A tyrosine, sharing a helix with neighboring isoleucines and charged residues, marked the site on the target, a DarT ssDNA thymidine ADP-ribosyltransferase family protein from unclassified Devosia, or possibly one domain of it. Every structure and binding effect here was computed, not measured.

Target sequence: MTLEEIIKYMEVNSVHFRHFTDGKNISSIVQHGLLSMSELRRRGLVTVPGGNDHSLEADAMFGMDQYVHLCFRNSHPMAYKAEIIDKRIQNVRWLKVSATVLAEPGVLICDGVSNKSGAQPLPPAEIINKLDWEILYGGRLKWKEPQNYERLKIAEKYEVLVPVQVAHKFIKNLNG

Starting minibinder, 64 residues: MKEEVKELILKLKATKDDEEIYRLLDEFIEKYSGEAKEDALKMKRHYKNGSMRPEDVKEEDLNQ

This is the structural model for those sequences.
């Protein structure tokens, strides 16, 4: 499938990229869009971070703080850790981001965690057909089986990297 | 973390059956109130969407 066909398929089927945040951040996102950590610093804005200190430090070290990081699923181990274990986030909100963001300039996809050595972020057209779409969206698989569990652990860490900002117009559920 | 929530997580880690995990969560939610109940409701949501997999929770994280 071409990139345009994938975007159309996702939009027709209401499949969105996701970003988890604290509910306290919603007013800032309504006003400014969803900003990268480097853009938040440039503007002097303060928000509740989704990632822990280690993750944020790794982002900065690898230059990934210039991007807004999106997930392919409405689930991520860090969301659980942030809300239950660390208590950094009091109320997790999962934002829905339109797949049309993939057509924006400078957007990349990483088939793994972007803040690690050896990460290979690529333009969407170069990687979109290499992703494990079946484990992401093919229905609930029995992830406790070794092969399904391993596939899920890899694919859930895929990232969409949007430079600077996800503009308000791409975010489907800001008003409620 | 409340001690009863820590004990719940340890029980969930010992179980591989989805139905038993939901049963343990629902039983806890019914029995407790306040912060412990709120944490369990959040855990159920995270388990349902795949954010929480009990076997991946580290015991060292529970000692905070």
């Amino acid at each position: 499938m071409t990139l345009e066909e994938i975007i159309k398929y996702m939009e027709v089927n209401s499949v969105h990229f996701r970003h988890f945040t604290d509910g306290k951040n919603i007013s800032s996102i309504v006003q400014h869009g969803l900003l990268s950590m480097s853009e938040l610093r440039r503007r002097g804005l303060v928000t509740v971070p989704g990632g822990n200190d280690h993750s944020l430090e790794a982002d900065a070290m690898f230059g990934m703080d210039q991007y807004v990081h999106l997930c392919f699923r409405n689930s991520h181990p860090m969301a659980y850790k942030a809300e239950i274990i660390d208590k950094r986030i009091q109320n997790v909100r999962w934002l829905k981001v339109s797949a049309t963001v993939l057509a924006e300039p400078g957007v990349l996809i990483c088939d793994g965690v972007s803040n690690k050595s050896g990460a290979q972020p690529l333009p969407p057209a170069e990687i979109i057909n290499k992703l494990d779409w079946e484990i992401l969206y093919g229905g609930r698989l029995k992830w406790k089986e070794p092969q399904n569990y391993e596939r899920l652990k890899i694919a859930e860490k895929y990232e969409v990297l949007v430079p600077v900002q996800v503009a308000h117009k791409f975010i489907k559920n800001l008003n409620g | 973390m409340k001690e009863e929530v820590k004990e719940l997580i340890l029980k969930l880690k010992a179980t591989k059956d989805d139905e038993e995990i939901y049963r343990l969560l629902d039983e806890f939610i019914e029995k407790y109130s306040g912060e412990a109940k709120e944490d369990a409701l959040k855990m159920k949501r995270h388990y349902k969407n795949g954010s929480m997999r009990p076997e991946d929770v580290k015991e060292e994280d529970l000692n905070q």

The binder laid its third helix and the following loop against the target's Tyr80, Glu83 and Ile84. Each design edited the baseline, meaning the best binder so far.

For Asp39 to Ala with Asp56 to Asn, the predicted binding outlook was strongly negative. Asp39, in the third helix, had formed a salt bridge with target Lys87, and loop residue Asp56 had hydrogen-bonded to target Tyr149. Both charges were gone, and the variant could not be placed reliably.

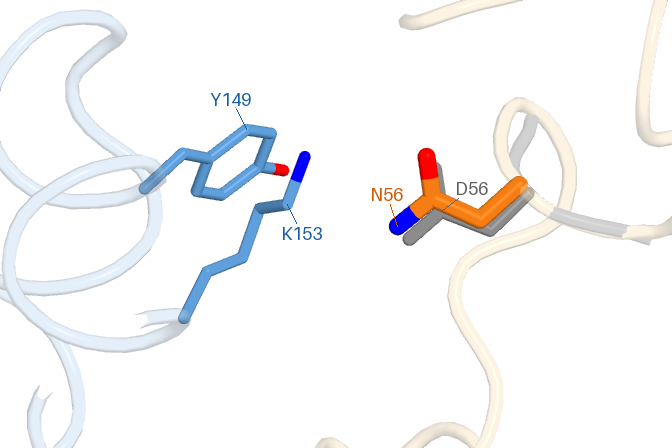
Asp56 to Asn near target Tyr149 and Lys153, with the old side chain gray, the new one orange and target residues blue. Here and below, any dashes link polar atoms that lie close in one sampled model; only those that persist from model to model count as bonds in the text.

With Asn49 to Gln and Asp61 to Ile in place, the binder was predicted to underperform the baseline badly. Asn49, late in the third helix, had hydrogen-bonded with target Asn74 and Ser75, while fourth-helix Asp61 had paired with target Lys81. Either the longer amide or the lost charge might explain why no dependable complex emerged.

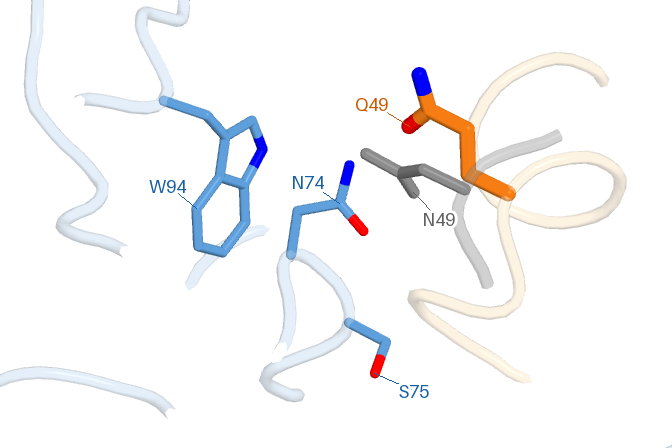
Asn49 to Gln near target Asn74, Ser75 and Trp94.

The modelled interaction between the target and the Arg53 to Gln variant suffered greatly. The loop arginine had rested against target Tyr149 and formed a salt bridge with target Glu156. Shorter, neutral glutamine could not supply that bridge, and its binding geometry was uncertain.

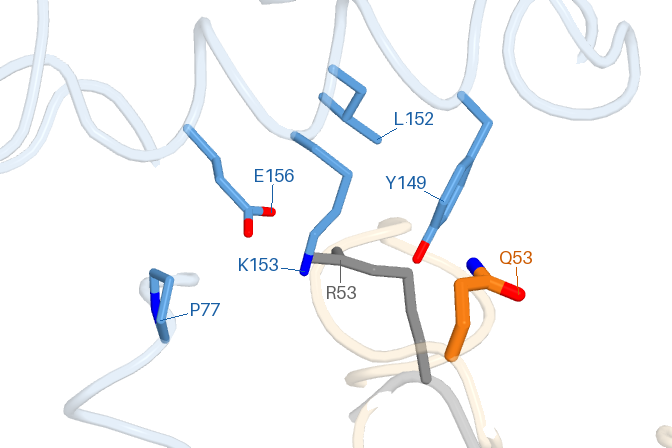
Arg53 to Gln near target Tyr149, Lys153 and Glu156.

Carrying Asp39 to Phe and Gln64 to Phe, the binder formed a far weaker predicted interaction than the baseline. One ring replaced the acid facing target Lys87, and the other a terminal residue that grazed target Ile85 and Asp86. No credible arrangement was found, perhaps because the salt bridge was missing again.

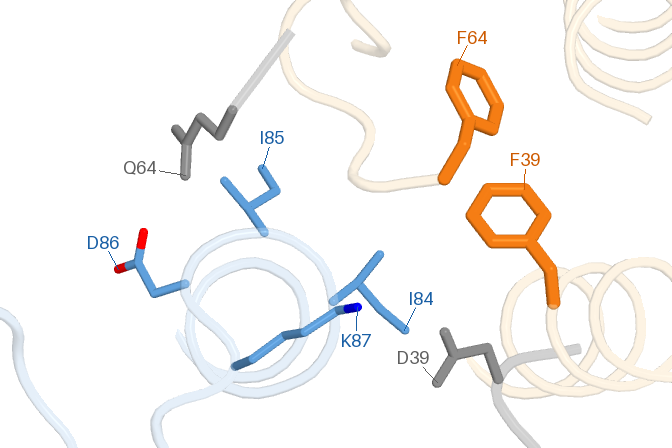
Asp39 to Phe and Gln64 to Phe near target Ile85, Asp86 and Lys87.

For Asp18 to Glu with Glu55 to Ser, the computed binding call was essentially unchanged. The longer acid in the second helix reached a salt bridge with target Lys144, and the loop serine hydrogen-bonded to target Tyr149, where both originals had only brushed. Binder Ser51 left target Ser75, however. The new polar contacts brought no net gain, so the baseline stood.

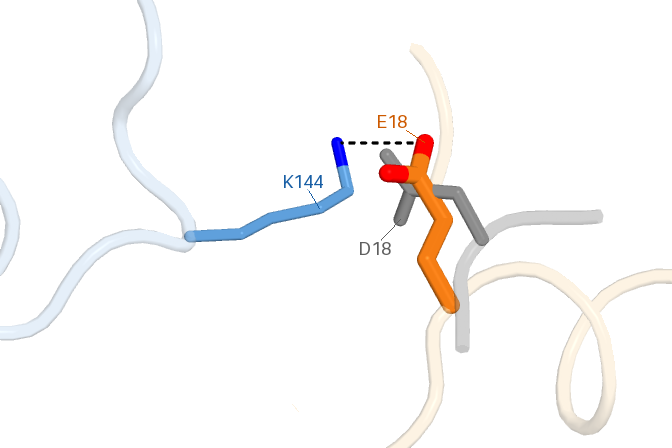
Asp18 to Glu beside target Lys144.

Lys16 to Arg with Arg45 to Pro likely made a tighter binder, by prediction, and became the baseline. Neither new residue held a lasting contact, and third-helix position 45 gave up its salt bridge with target Glu83. Binder Tyr47 now engaged target Tyr80 and His46 reached target Ile84, although Asn49 lost its hydrogen bonds. Proline, which disturbs helices, may have reseated this segment, but neither edit was isolated.

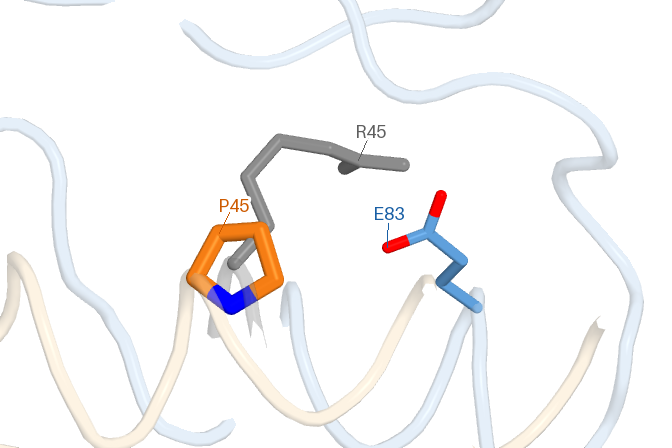
Arg45 to Pro beside target Glu83.

On this baseline, Arg53 to Gln had a sharply negative predicted outlook. Glutamine stayed against target Tyr149 and hydrogen-bonded to target Lys144, but backbone hydrogen bonds from binder positions 51 and 53 to Tyr149 vanished, as did one from Lys48 to target Arg140. The loop seemed less well anchored.

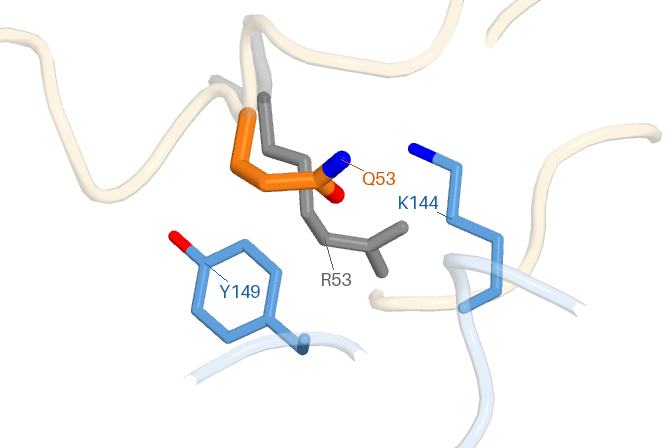
Arg53 to Gln near target Lys144 and Tyr149.

With His46 to Glu and Gln64 to Glu in place, the binder was expected to fall far below the baseline. Third-helix His46 had nestled among target Ala79, Tyr80 and Ile84 while hydrogen-bonding to target Glu83, whereas Gln64 was peripheral. No trustworthy complex formed, plausibly because an acid at 46 would repel Glu83.

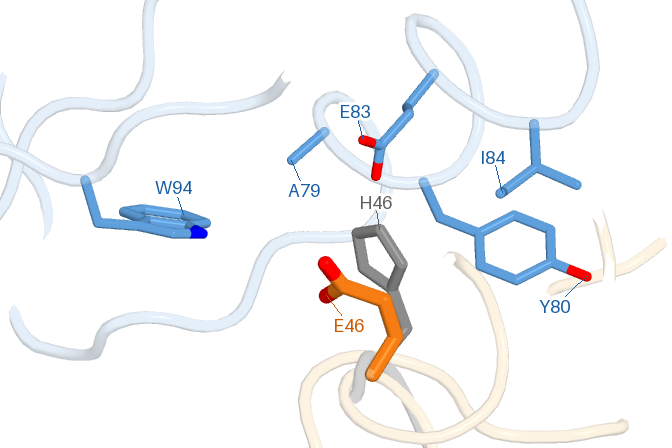
His46 to Glu, overlaid on the earlier pose, near target Ala79, Tyr80, Glu83 and Ile84.

The predicted interaction benefited from Glu55 to Ile, which was carried forward. The loop glutamate had only skimmed target Tyr149, isoleucine found no stable partner, and the binder's backbone hydrogen bonds to target Arg140 disappeared. These contacts did not explain the gain.

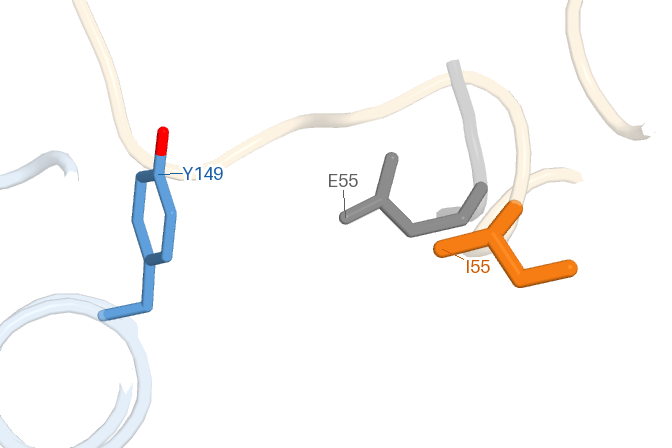
Glu55 to Ile near target Tyr149.

Carrying Met43 to Ser, the binder was predicted to interact much more weakly than the baseline. This third-helix methionine had covered target Ile84. Small, polar serine probably left that hydrophobic surface bare, and the binder had no well-defined placement.

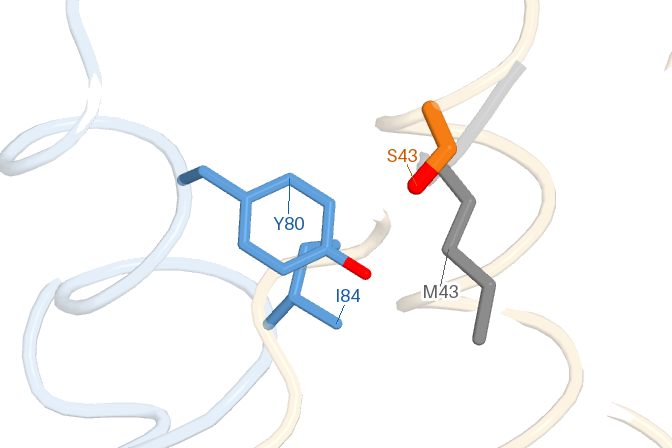
Met43 to Ser, overlaid on the earlier pose, near target Tyr80 and Ile84.

For Met43 to Leu with Asp61 to Glu, the computed call was greatly weakened binding. Leucine touched target Tyr80 as well as Ile84, but binder Tyr47 lost its hold on Tyr80. Glutamate kept the bridge to target Lys81 while losing target Ile85. Even conservative edits could apparently upset the fit.

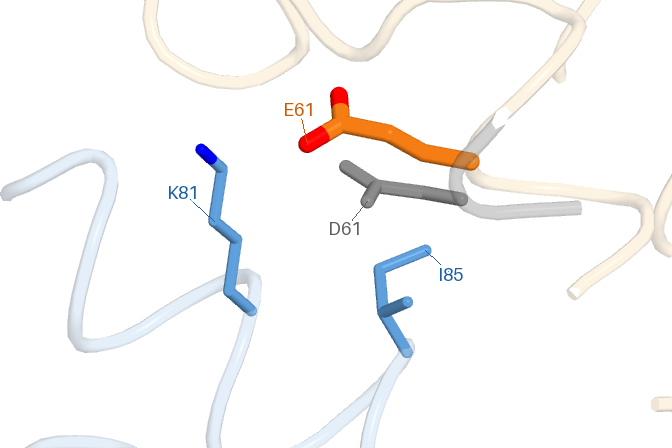
Asp61 to Glu near target Lys81 and Ile85.

Asp18 to Lys with Asn49 to Tyr likely made a looser binder in the prediction. Lysine reached target Trp143, and tyrosine leaned on target Asn74 while retaining a backbone hydrogen bond to target Arg73. Meanwhile, binder Met52 left target Tyr80, and Asp61 left target Lys81 and Ile85. Gains along the edge seemed to cost contact with the central helix.

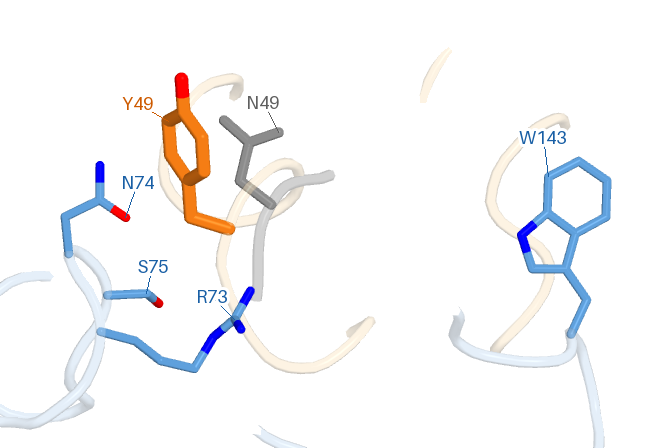
Asn49 to Tyr near target Arg73, Asn74, Ser75 and Trp143.

Tyr47 to Met with Gly50 to Phe had a very poor predicted outlook. Methionine lacked the ring and hydroxyl that had engaged target Tyr80. Gly50, ending the third helix, had lain close to target Arg73, Ser75 and Trp143, where a ring may have been too bulky. The complex could not be modelled with confidence.

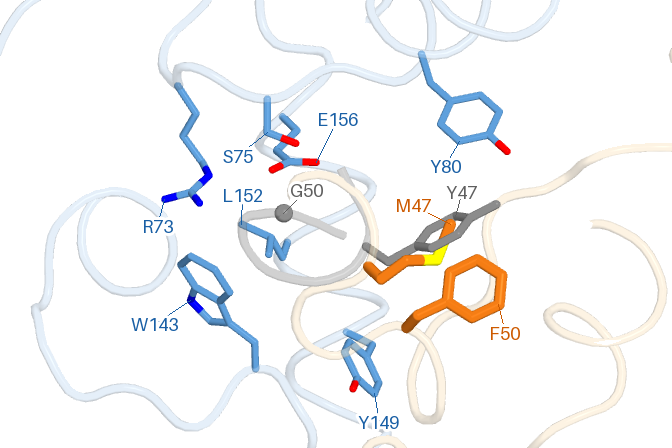
Gly50 to Phe and Tyr47 to Met, overlaid on the earlier pose, near target Arg73, Ser75, Tyr80 and Trp143.

With Pro45 to Arg in place, the binder was predicted to trail the baseline by a wide margin. The salt bridge to target Glu83 returned, but binder Tyr47 let go of target Tyr80 and His46 lost target Ala79. In this setting, the bridge apparently could not repay that loss.

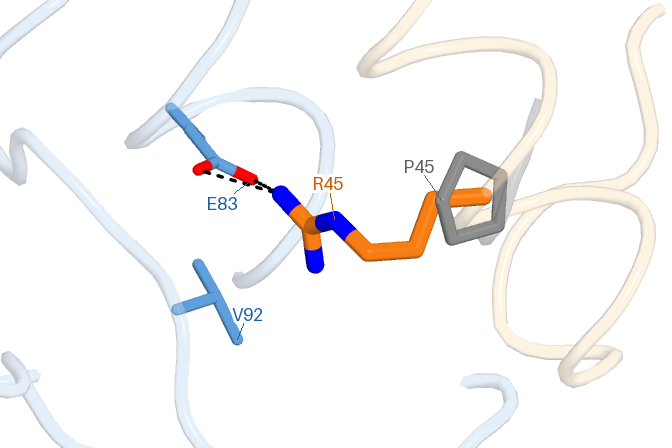
Pro45 to Arg near target Glu83 and Val92, with the old binder overlaid on the new pose.

The modelled interaction benefited from Pro45 to Arg together with Arg53 to Gln, and this design became the baseline. The binder shifted, with Arg45 bridging to target Glu83 while Gln53 traded target Tyr149 for Trp143, Leu152 and a hydrogen bond to Arg73. Binder Arg16 took up Tyr149, Asp18 paired with target Arg140, and Met43 reached target Tyr80 as Met52 left it. Each edit had hurt separately, so the gain probably depended on the shifted arrangement.

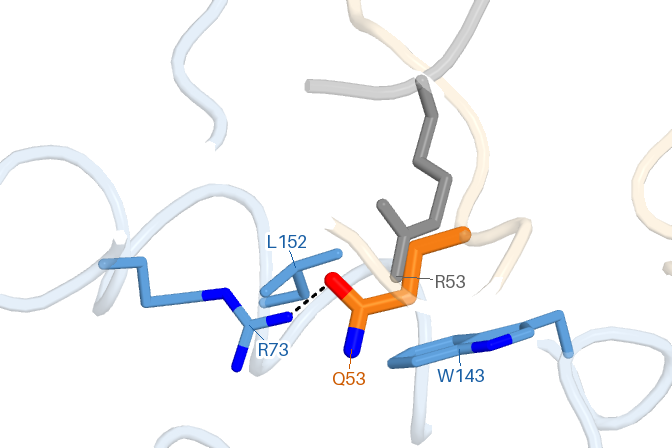
Arg53 to Gln near target Arg73, Trp143 and Leu152, with the old binder overlaid on the new pose.

Carrying Asp39 to Ser and Gln53 to Glu, the binder had a far weaker expected interaction than the baseline. Serine removed the charge facing target Lys87, and glutamate put one beside target Trp143 and Leu152, near Glu156. Either could explain the lack of a convincing complex.

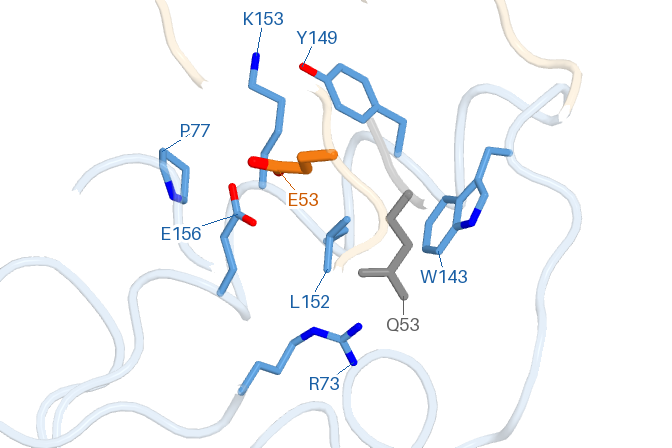
Gln53 to Glu, overlaid on the earlier pose, near target Arg73, Trp143, Leu152 and Glu156.

For Arg16 to Lys, the computed call was much weaker binding. The loop arginine had lain against target Trp143, Lys144 and Tyr149. Lysine merely brushed Tyr149, and binder Gln53 lost target Arg73 and Trp143. Since the charge was unchanged, arginine's longer reach and flat guanidinium group probably mattered.

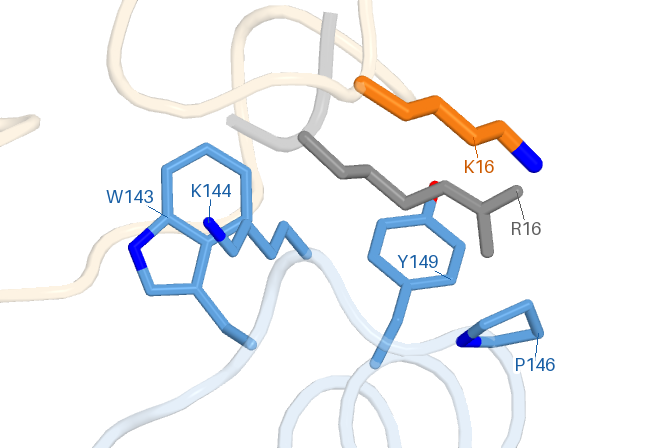
Arg16 to Lys near target Trp143, Lys144 and Tyr149.

The best design combined Lys16 to Arg, Arg53 to Gln and Glu55 to Ile, with Arg45 restored. Its interface was confidently modelled, and its predicted binding far exceeded the start's.

Final sequence: MKEEVKELILKLKATRDDEEIYRLLDEFIEKYSGEAKEDALKMKRHYKNGSMQPIDVKEEDLNQ

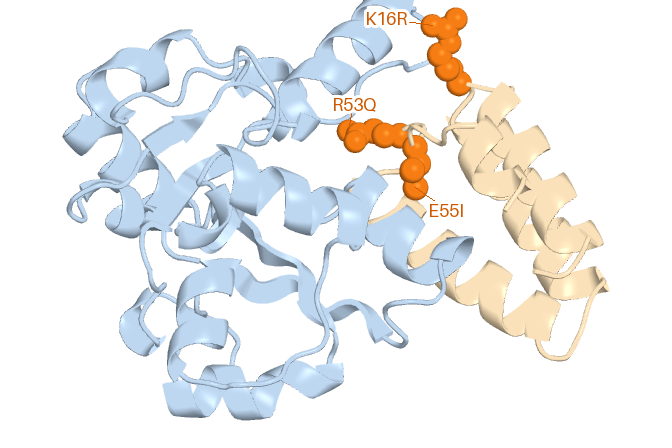
The final complex, with the target pale blue, the binder pale orange and side chains differing from the start as orange spheres.

The predictions favored covering target Tyr80 and Ile84 with binder Met43 and His46, with hydrophobic Ile55 and Val57 also against Tyr80. Around that core, they favored complementary charges: Glu35 and Asp39 facing target Lys87, and Arg45 facing target Glu83. Every design lacking Asp39 fared badly, though each carried another edit. At the patch around target Trp143 and Tyr149, they favored arginine at binder position 16 and neutral glutamine at 53, with Gln53 helping only alongside Arg16, Arg45 and Ile55.

They disfavored a small polar residue at 43 and lysine at 16 in the final arrangement. Less certainly, because the edits came in pairs, they disfavored acids at 46 or 53 and bulky rings at 49 or 50. Above all, they disfavored new contacts gained at the expense of the hold on target Tyr80 and its helix.